Reading substitutions in a nanobody against a DUF2442 protein

The target is a DUF2442 domain-containing protein from Herbaspirillum; the sequence shown may be a single domain of it. Its binding site combines an exposed strand, a neighbouring loop and hydrophobic side chains from short helices. All structures and effects on binding described here come from computer prediction, not from laboratory measurement.

Target sequence: MRWEVVELKQCGKYALQVRFRDGMEGSVRFLPSFFRGVFAELQDPAQFSRVRLVDGVVTWPGELDLAPDAMHDEIKRNGQWLLA

Starting nanobody, 126 residues: DVQLVESGGGLVQAGGSLRLSCAASGFTLSVSSVYWGRQAPGKGREWVSGIDGPAYARAYASSVKGRFTISRDNAKNTLYLQMNNLKPEDTALYYCVKSENDYLDYSLLDNSFNYWGQGTQVTVSS

This is the structural model for those sequences.
Amino acid sequence: MRWEVVELKQCGKYALQVRFRDGMEGSVRFLPSFFRGVFAELQDPAQFSRVRLVDGVVTWPGELDLAPDAMHDEIKRNGQWLLA
Amino acid sequence: DVQLVESGGGLVQAGGSLRLSCAASGFTLSVSSVYWGRQAPGKGREWVSGIDGPAYARAYASSVKGRFTISRDNAKNTLYLQMNNLKPEDTALYYCVKSENDYLDYSLLDNSFNYWGQGTQVTVSS
């Protein structure tokens, strides 16, 4: 089963609020340590804010995305997902 | 010792699909930076896709985005590449790579300290 994100908004400098097709909602928060290697450019707030949904997947320009299955599992387990 | 064993390659018609697997041993995928790379005949090695840390974030080459999906199964310590809408230009030896770093970095394909599998051949006929 592929989990789909149906709503996305930025709710802080490095924080997102998401809602899945099954109605589950939660936040995704990013610690500074996440912004390494290929993701380093997203620490620039102008780049981070370009987040959008592509086919139910949280995506940034540059062919970067977050696995929606992992996001759903973490939010279900913990109410939020803290990325580091 | 680190070992990476690819499988799932084969001959397929353009427009078809294949799923590659990479069985990993000697390290834990869920805390590692791992990649799929490929090498077409007479070409250099090319970055295809990578997945960072505990499967939070993924990166793709622009030539495969929307067609290929990287994933992993932590219980089986196995990395996957689902390849859809294959094209003749996808013909290559595909291999998985474990980085010395614990984060995803495009430059790691040139690093002599990477661990490489032997590869699995994908051939896409027109």

Residues are numbered sequentially along each chain, not by an antibody scheme. At the start, the binder's CDR2 and adjoining framework form backbone hydrogen bonds with target Glu63, Asp65 and Ala67, while its CDR3 lies against target Arg36, Gly37 and Val38. Each variant is made from, and compared with, the best design so far, called the working design.

Do R58P and D105K together favour or disfavour binding?

Result: They are predicted to disfavour it strongly, and no reliable complex emerges. Binder Arg58 in CDR2 normally makes a salt bridge and backbone hydrogen bonding with target Asp65, whereas Asp105 in CDR3 only grazes target Val38. Proline lacks both the charge and the backbone NH, making it the likelier culprit, though neither change is isolated.

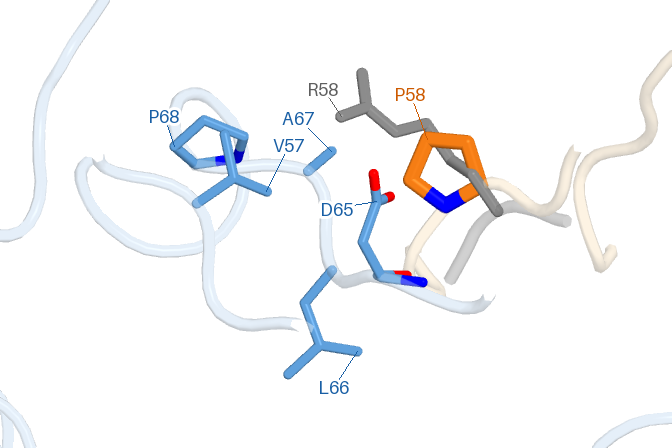
R58P overlaid on the earlier pose near target Asp65 and Ala67, with the old side chain gray, the new one orange and target residues blue. Dashes in these pictures mark polar contacts in a single prediction; a bond that most other predictions lack is treated as absent in the text.

Would the Y103M, L104Y, Y106F variant outcompete the working design?

Result: No, it is predicted to lose badly, with no dependable pose. In the binder's CDR3, Tyr103 rests on target Arg36 and Gly37, Leu104 touches target Val38 and pairs with its backbone, and Tyr106 also meets Val38. The replacements remain largely hydrophobic, so shape may matter here as well as greasiness.

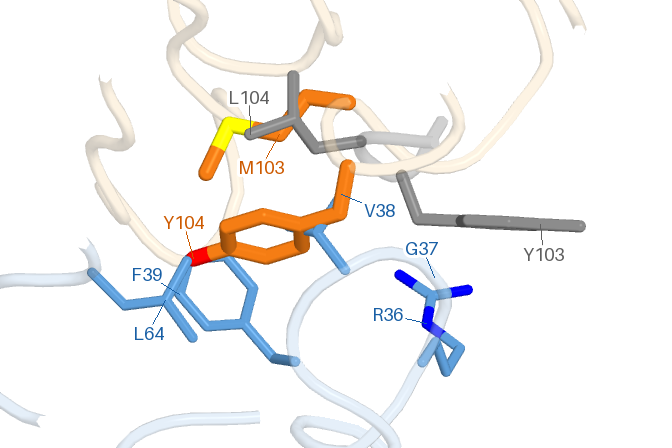
L104Y and Y103M overlaid on the earlier pose beside target Arg36, Gly37 and Val38.

Is R58G a gain or a loss for binding?

Result: Seemingly a large loss, as the model no longer places the binder convincingly. Glycine can still form backbone hydrogen bonds, but gives up the salt bridge to target Asp65 and the packing against Asp65 and Ala67. This lone substitution suggests that the binder's arginine side chain is an anchor, although glycine's flexibility may also hurt.

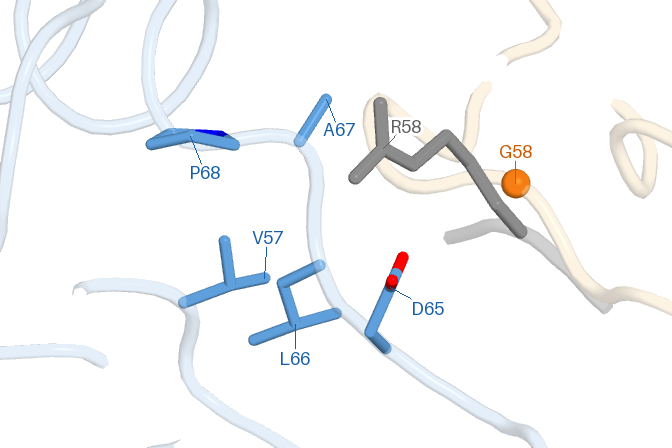
R58G overlaid on the earlier pose near target Asp65 and Ala67.

Does the D52E variant bind more tightly than the working design?

Result: Yes, more tightly, by prediction. Binder Asp52 in CDR2 has no consistent contact with the target, but Glu52 reaches target Phe39. The extra methylene probably lets it lean against the aromatic ring with no change of charge. D52E is carried forward.

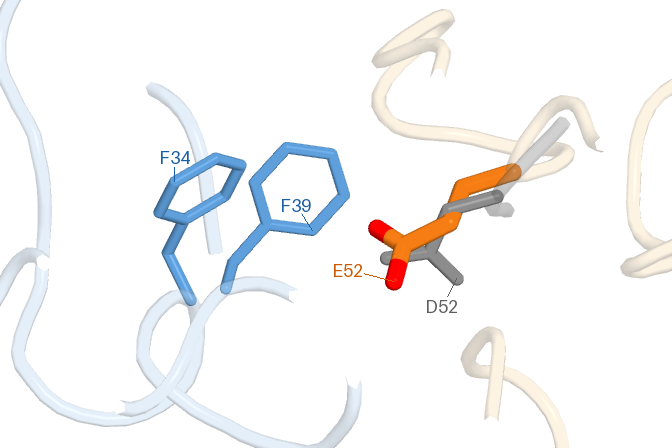
D52E beside target Phe34 and Phe39.

Briefly: what do Y56G, L104F and Y106L do to binding?

Result: They impair it severely in the model, leaving no trustworthy pose. Binder Tyr56 in CDR2 pairs its backbone with target Ala67 and now lies against target Ala70 and Trp81, while binder Leu104 and Tyr106 meet target Val38. Glycine may loosen CDR2, or the reshaped CDR3 may fit poorly; the causes cannot be separated.

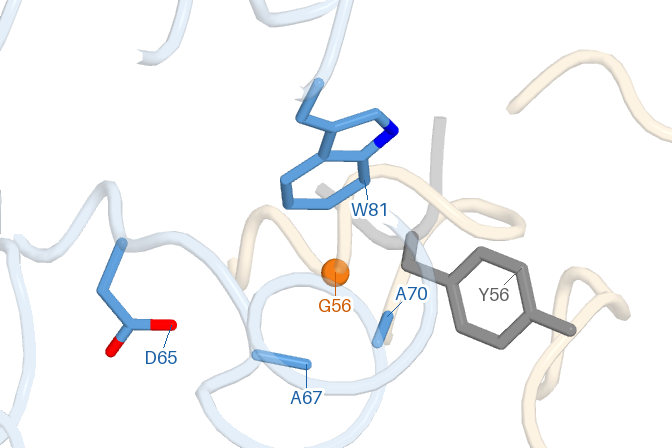
Y56G near target Ala67, Ala70 and Trp81.

Could A59F with L104F cost the binder some of its grip?

Result: Yes, the predicted grip loosens drastically and the pose becomes uncertain. Binder Ala59 in CDR2 just brushes target Val38, Glu63 and Leu64, and binder Leu104 also adjoins Val38. Adding aromatic rings at both positions plausibly overcrowds this region.

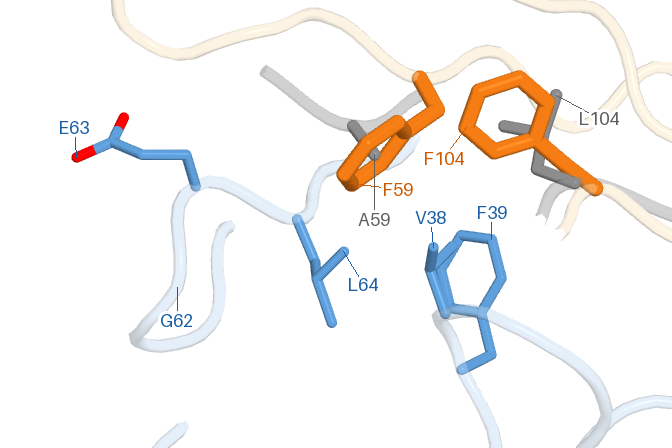
L104F and A59F near target Val38, Phe39, Glu63 and Leu64.

Does Y106R favour or disfavour binding?

Result: It is predicted to do neither. Binder Arg106 keeps the tyrosine's contact with target Val38, presumably through its aliphatic stem, and adds a hydrogen bond to the backbone of target Gly62. An extra bond need not yield a net gain, and the working design keeps Tyr106.

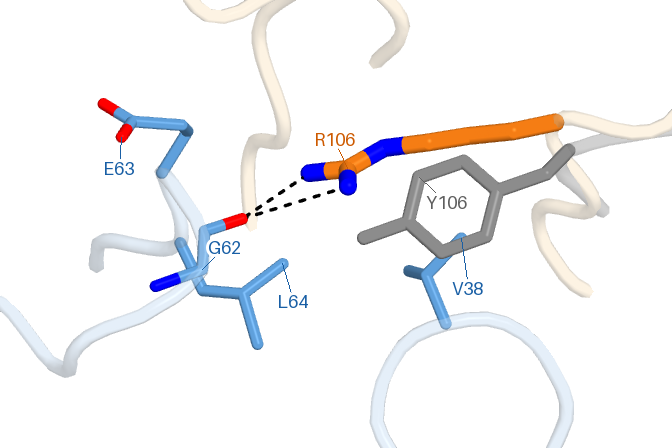
Y106R beside target Val38 and Gly62.

Would the R58W, Y103N, Y106H variant outcompete the working design?

Result: No, it is expected to lose by a wide margin, with no credible docking. Tryptophan cannot reproduce binder Arg58's salt bridge to target Asp65. The smaller Asn103 and His106 also replace binder rings that cover target Arg36, Gly37 and Val38. Given R58G, losing the arginine may be explanation enough.

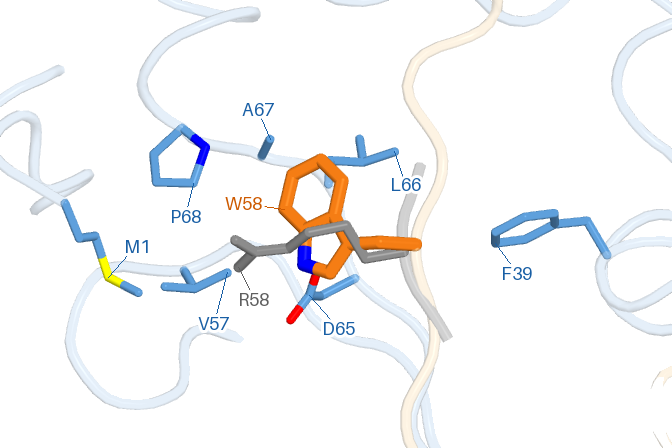
R58W overlaid on the earlier pose near target Val57, Asp65 and Ala67.

Is Y103Q a gain or a loss for binding?

Result: Seemingly a large loss in the prediction. Binder Gln103 still touches target Arg36 but leaves Gly37. Arg36 switches its salt bridge from binder Asp102 to Glu52, and binder Leu104 gains contact with target Phe39. The flat tyrosine may help organise this loop contact, though such mixed changes do not clearly explain so large a drop.

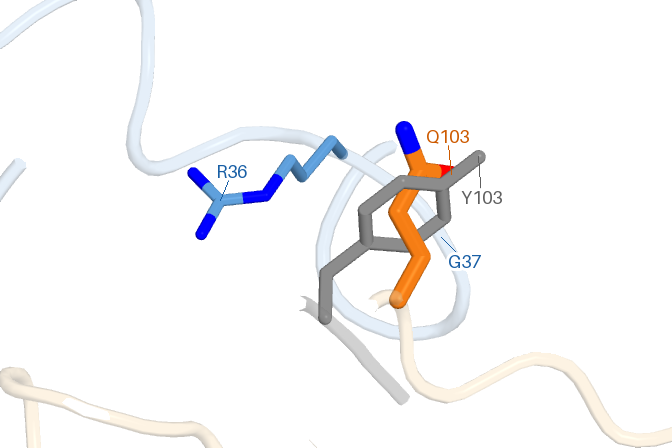
Y103Q beside target Arg36 and Gly37.

Does the A55N, Y56A, Y106R variant bind more tightly than the working design?

Result: Yes, it is modelled to bind more tightly. In CDR2, binder Asn55 keeps alanine's contact with target Phe34, reaches target Leu83 and hydrogen-bonds to the backbone of target Ala84. Binder Ala56 gives up target Ala70 and Trp81 but retains backbone pairing with Ala67, so the tyrosine ring is dispensable here. Binder Arg106 again meets target Val38 and Gly62. Since Y106R alone is neutral, the CDR2 pair probably supplies the gain, but neither member can claim it individually. All three are carried forward.

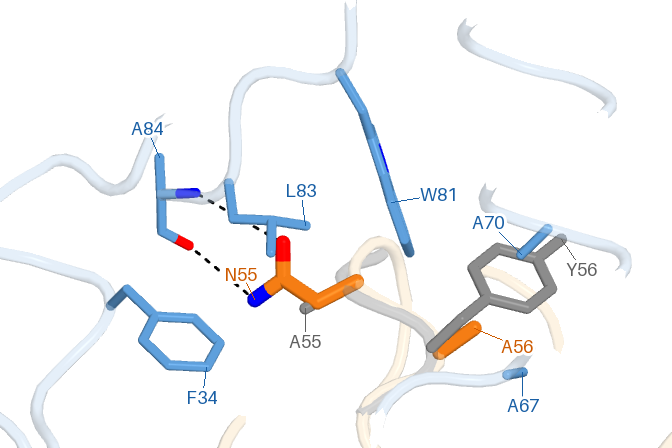
Y56A and A55N near target Phe34, Ala67, Trp81, Leu83 and Ala84.

Briefly: what do D102S, Y103D and L104G do to binding?

Result: They are predicted to impair it greatly, and the binder finds no convincing placement. Its CDR3 loses the charge at Asp102 that pairs with target Arg36, the ring over target Arg36 and Gly37, and the leucine against target Val38. Moving the acid along to position 103 evidently does not compensate.

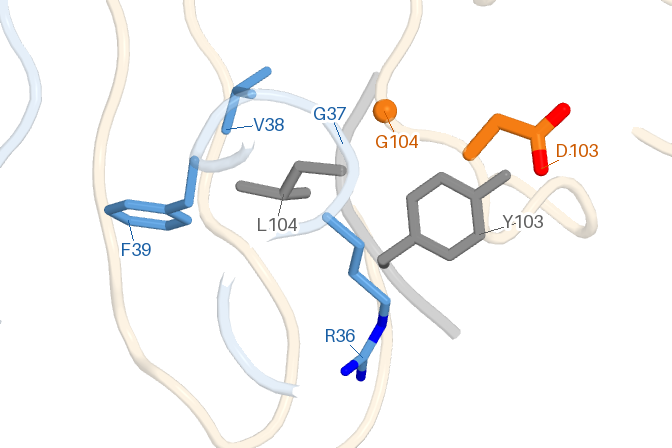
L104G and Y103D near target Arg36, Gly37 and Val38.

Could N55Y with D102G cost the binder some of its grip?

Result: Yes, the modelled grip loosens. Binder Tyr55 trades target Phe34 for packing against Trp81 and Ala84, keeping the Leu83 contact and the hydrogen bond to Ala84. Binder Gly102 only skims target Arg36, where aspartate makes a salt bridge. The lost charge pair is a plausible cause, but the tyrosine may contribute.

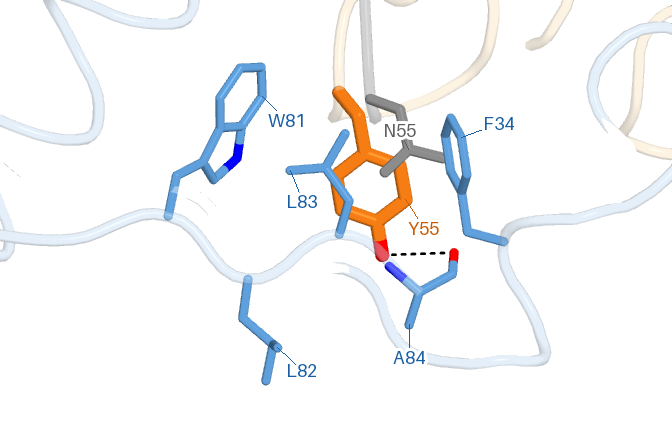
N55Y among target Phe34, Trp81, Leu83 and Ala84.

Do A56P, R58G and Y103W together favour or disfavour binding?

Result: They strongly disfavour predicted binding, and no reliable pose remains. Proline may disturb binder Ala56's backbone pairing with target Ala67, and tryptophan puts more bulk against target Arg36 and Gly37. R58G, which removes the salt bridge to target Asp65, is already severe alone, so little can be concluded about the other two.

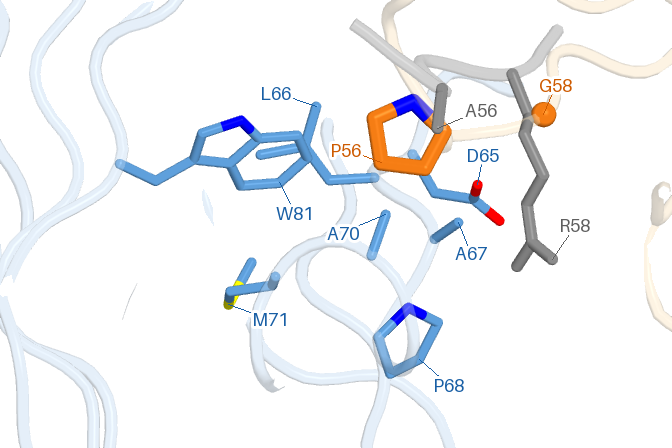
R58G and A56P overlaid on the earlier pose near target Asp65, Ala67 and Trp81.

Would Y103Q, made in the present working design, outcompete it?

Result: Plausibly not; the prediction has them evenly matched, and Tyr103 stays. As before, binder Gln103 keeps target Arg36 and loses Gly37, Arg36 turns from binder Asp102 to Glu52, and binder Leu104 reaches target Phe39. The contacts therefore do not explain why the earlier penalty disappears. The changes at binder positions 55, 56 and 106 may make the interface more tolerant.

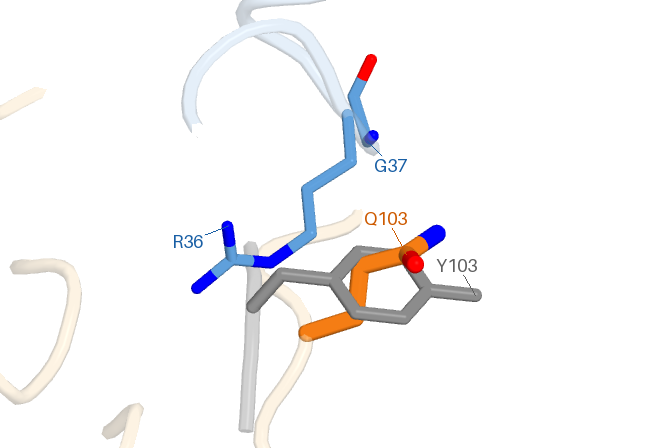
Y103Q next to target Arg36 and Gly37.

Is the Y103F, L104F, R106L variant a gain or a loss for binding?

Result: Seemingly a heavy loss, with no well-defined complex predicted. Binder position 103 loses its hydroxyl beside target Arg36, position 104 grows against target Val38, and position 106 can no longer hydrogen-bond to target Gly62. Every variant so far containing L104F fares badly, which casts suspicion on it, but it never appears alone.

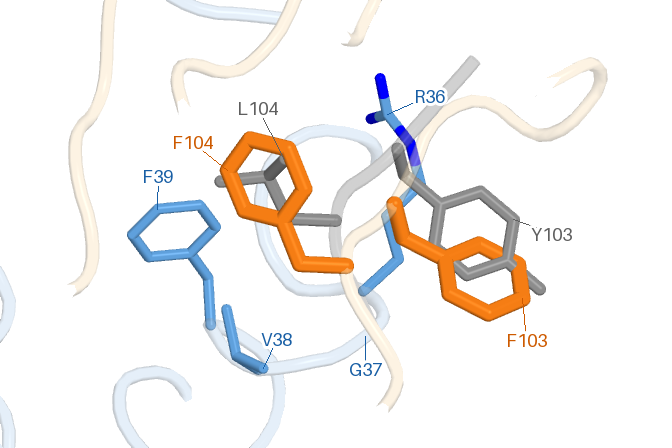
L104F and Y103F near target Arg36, Gly37, Val38 and Phe39.

Does the N55Y, D102G, S107N variant bind more tightly than the working design?

Result: No, less tightly, according to the model. Binder Tyr55 again shifts from target Phe34 towards Trp81, and binder Gly102 again forfeits the salt bridge to target Arg36. Binder Glu52 now pairs with that arginine, without restoring predicted binding. Position 107 in the binder's CDR3 makes no lasting target contact as serine or asparagine.

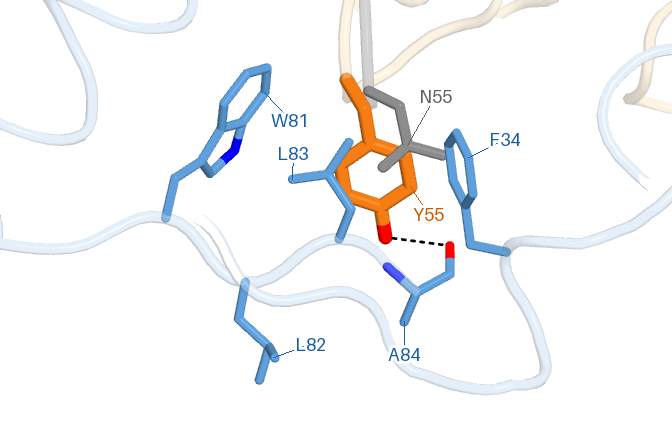
N55Y near target Phe34, Trp81, Leu83 and Ala84.

Briefly: what do P54I and L108V do to binding?

Result: They improve it in the prediction. Binder Pro54 in CDR2 has no regular target contact, and Ile54 only brushes target Trp81. Binder position 108 in CDR3 stays off the target with either residue. The contacts do not explain the gain, which might come from altered loop conformations. Both substitutions are carried forward.

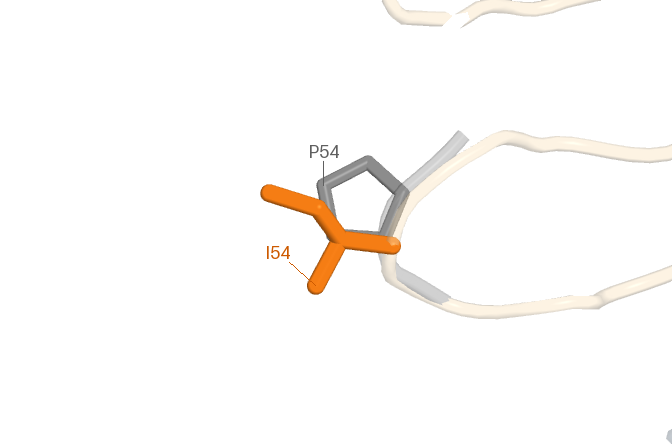
P54I, with no target residue close enough to be drawn.

Could D102T with R106V cost the binder some of its grip?

Result: Yes, the grip is expected to loosen. Binder Thr102 hydrogen-bonds to target Arg36 but cannot supply aspartate's charge. The short Val106 scarcely reaches target Val38, which Arg106 lies against, and binder framework Ser62 loses contact with target Glu63. Either substitution, or both, could be responsible.

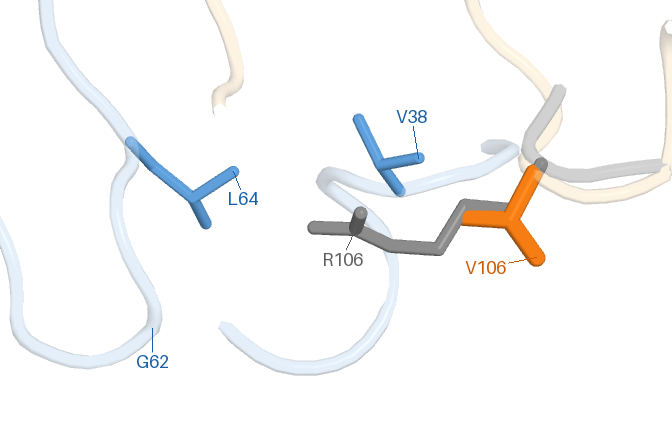
R106V near target Val38, Gly62 and Leu64.

The best design overall carries D52E, P54I, A55N, Y56A, Y106R and L108V. It is predicted to bind far better than the starting nanobody, with a confidently modelled interface.

Final sequence: DVQLVESGGGLVQAGGSLRLSCAASGFTLSVSSVYWGRQAPGKGREWVSGIEGINAARAYASSVKGRFTISRDNAKNTLYLQMNNLKPEDTALYYCVKSENDYLDRSVLDNSFNYWGQGTQVTVSS

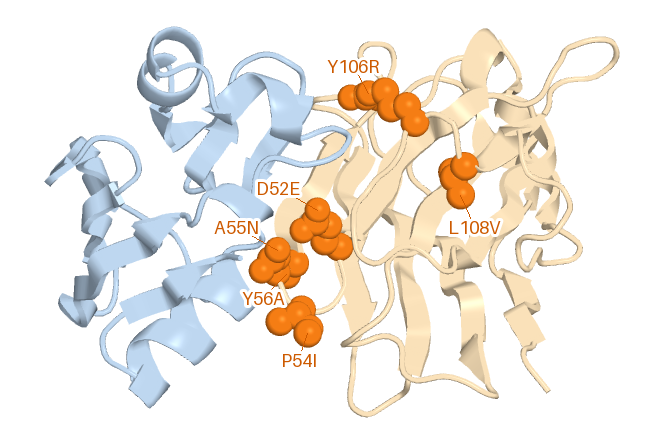
The whole final complex, with the target pale blue, the binder pale orange and side chains that differ from the start as orange spheres.

The predictions favour a binder whose positions 56, 58 and 60 pair their backbones with target Ala67, Asp65 and Glu63. Binder Arg58 is the best-supported anchor, and binder Lys65 also forms a salt bridge with target Asp65 in the final complex. Modest side chains suit the target's hydrophobic patch: binder Glu52 against Phe39, Asn55 against Phe34 and Leu83, and Ala57 against both phenylalanines, with alanine sufficient at position 56.

At the target's loop, the predictions favour an acid at binder position 102 for Arg36, leucine at 104 for Val38, and a long side chain, arginine or tyrosine, at 106. Tyrosine is the safer choice at 103, since glutamine matches it in only one background. The clearest thing to avoid is removing Arg58. Neutralising Asp102, resizing Leu104, enlarging Ala59 and putting glycine or proline at 56 also accompany predicted losses, though only in combination with other substitutions.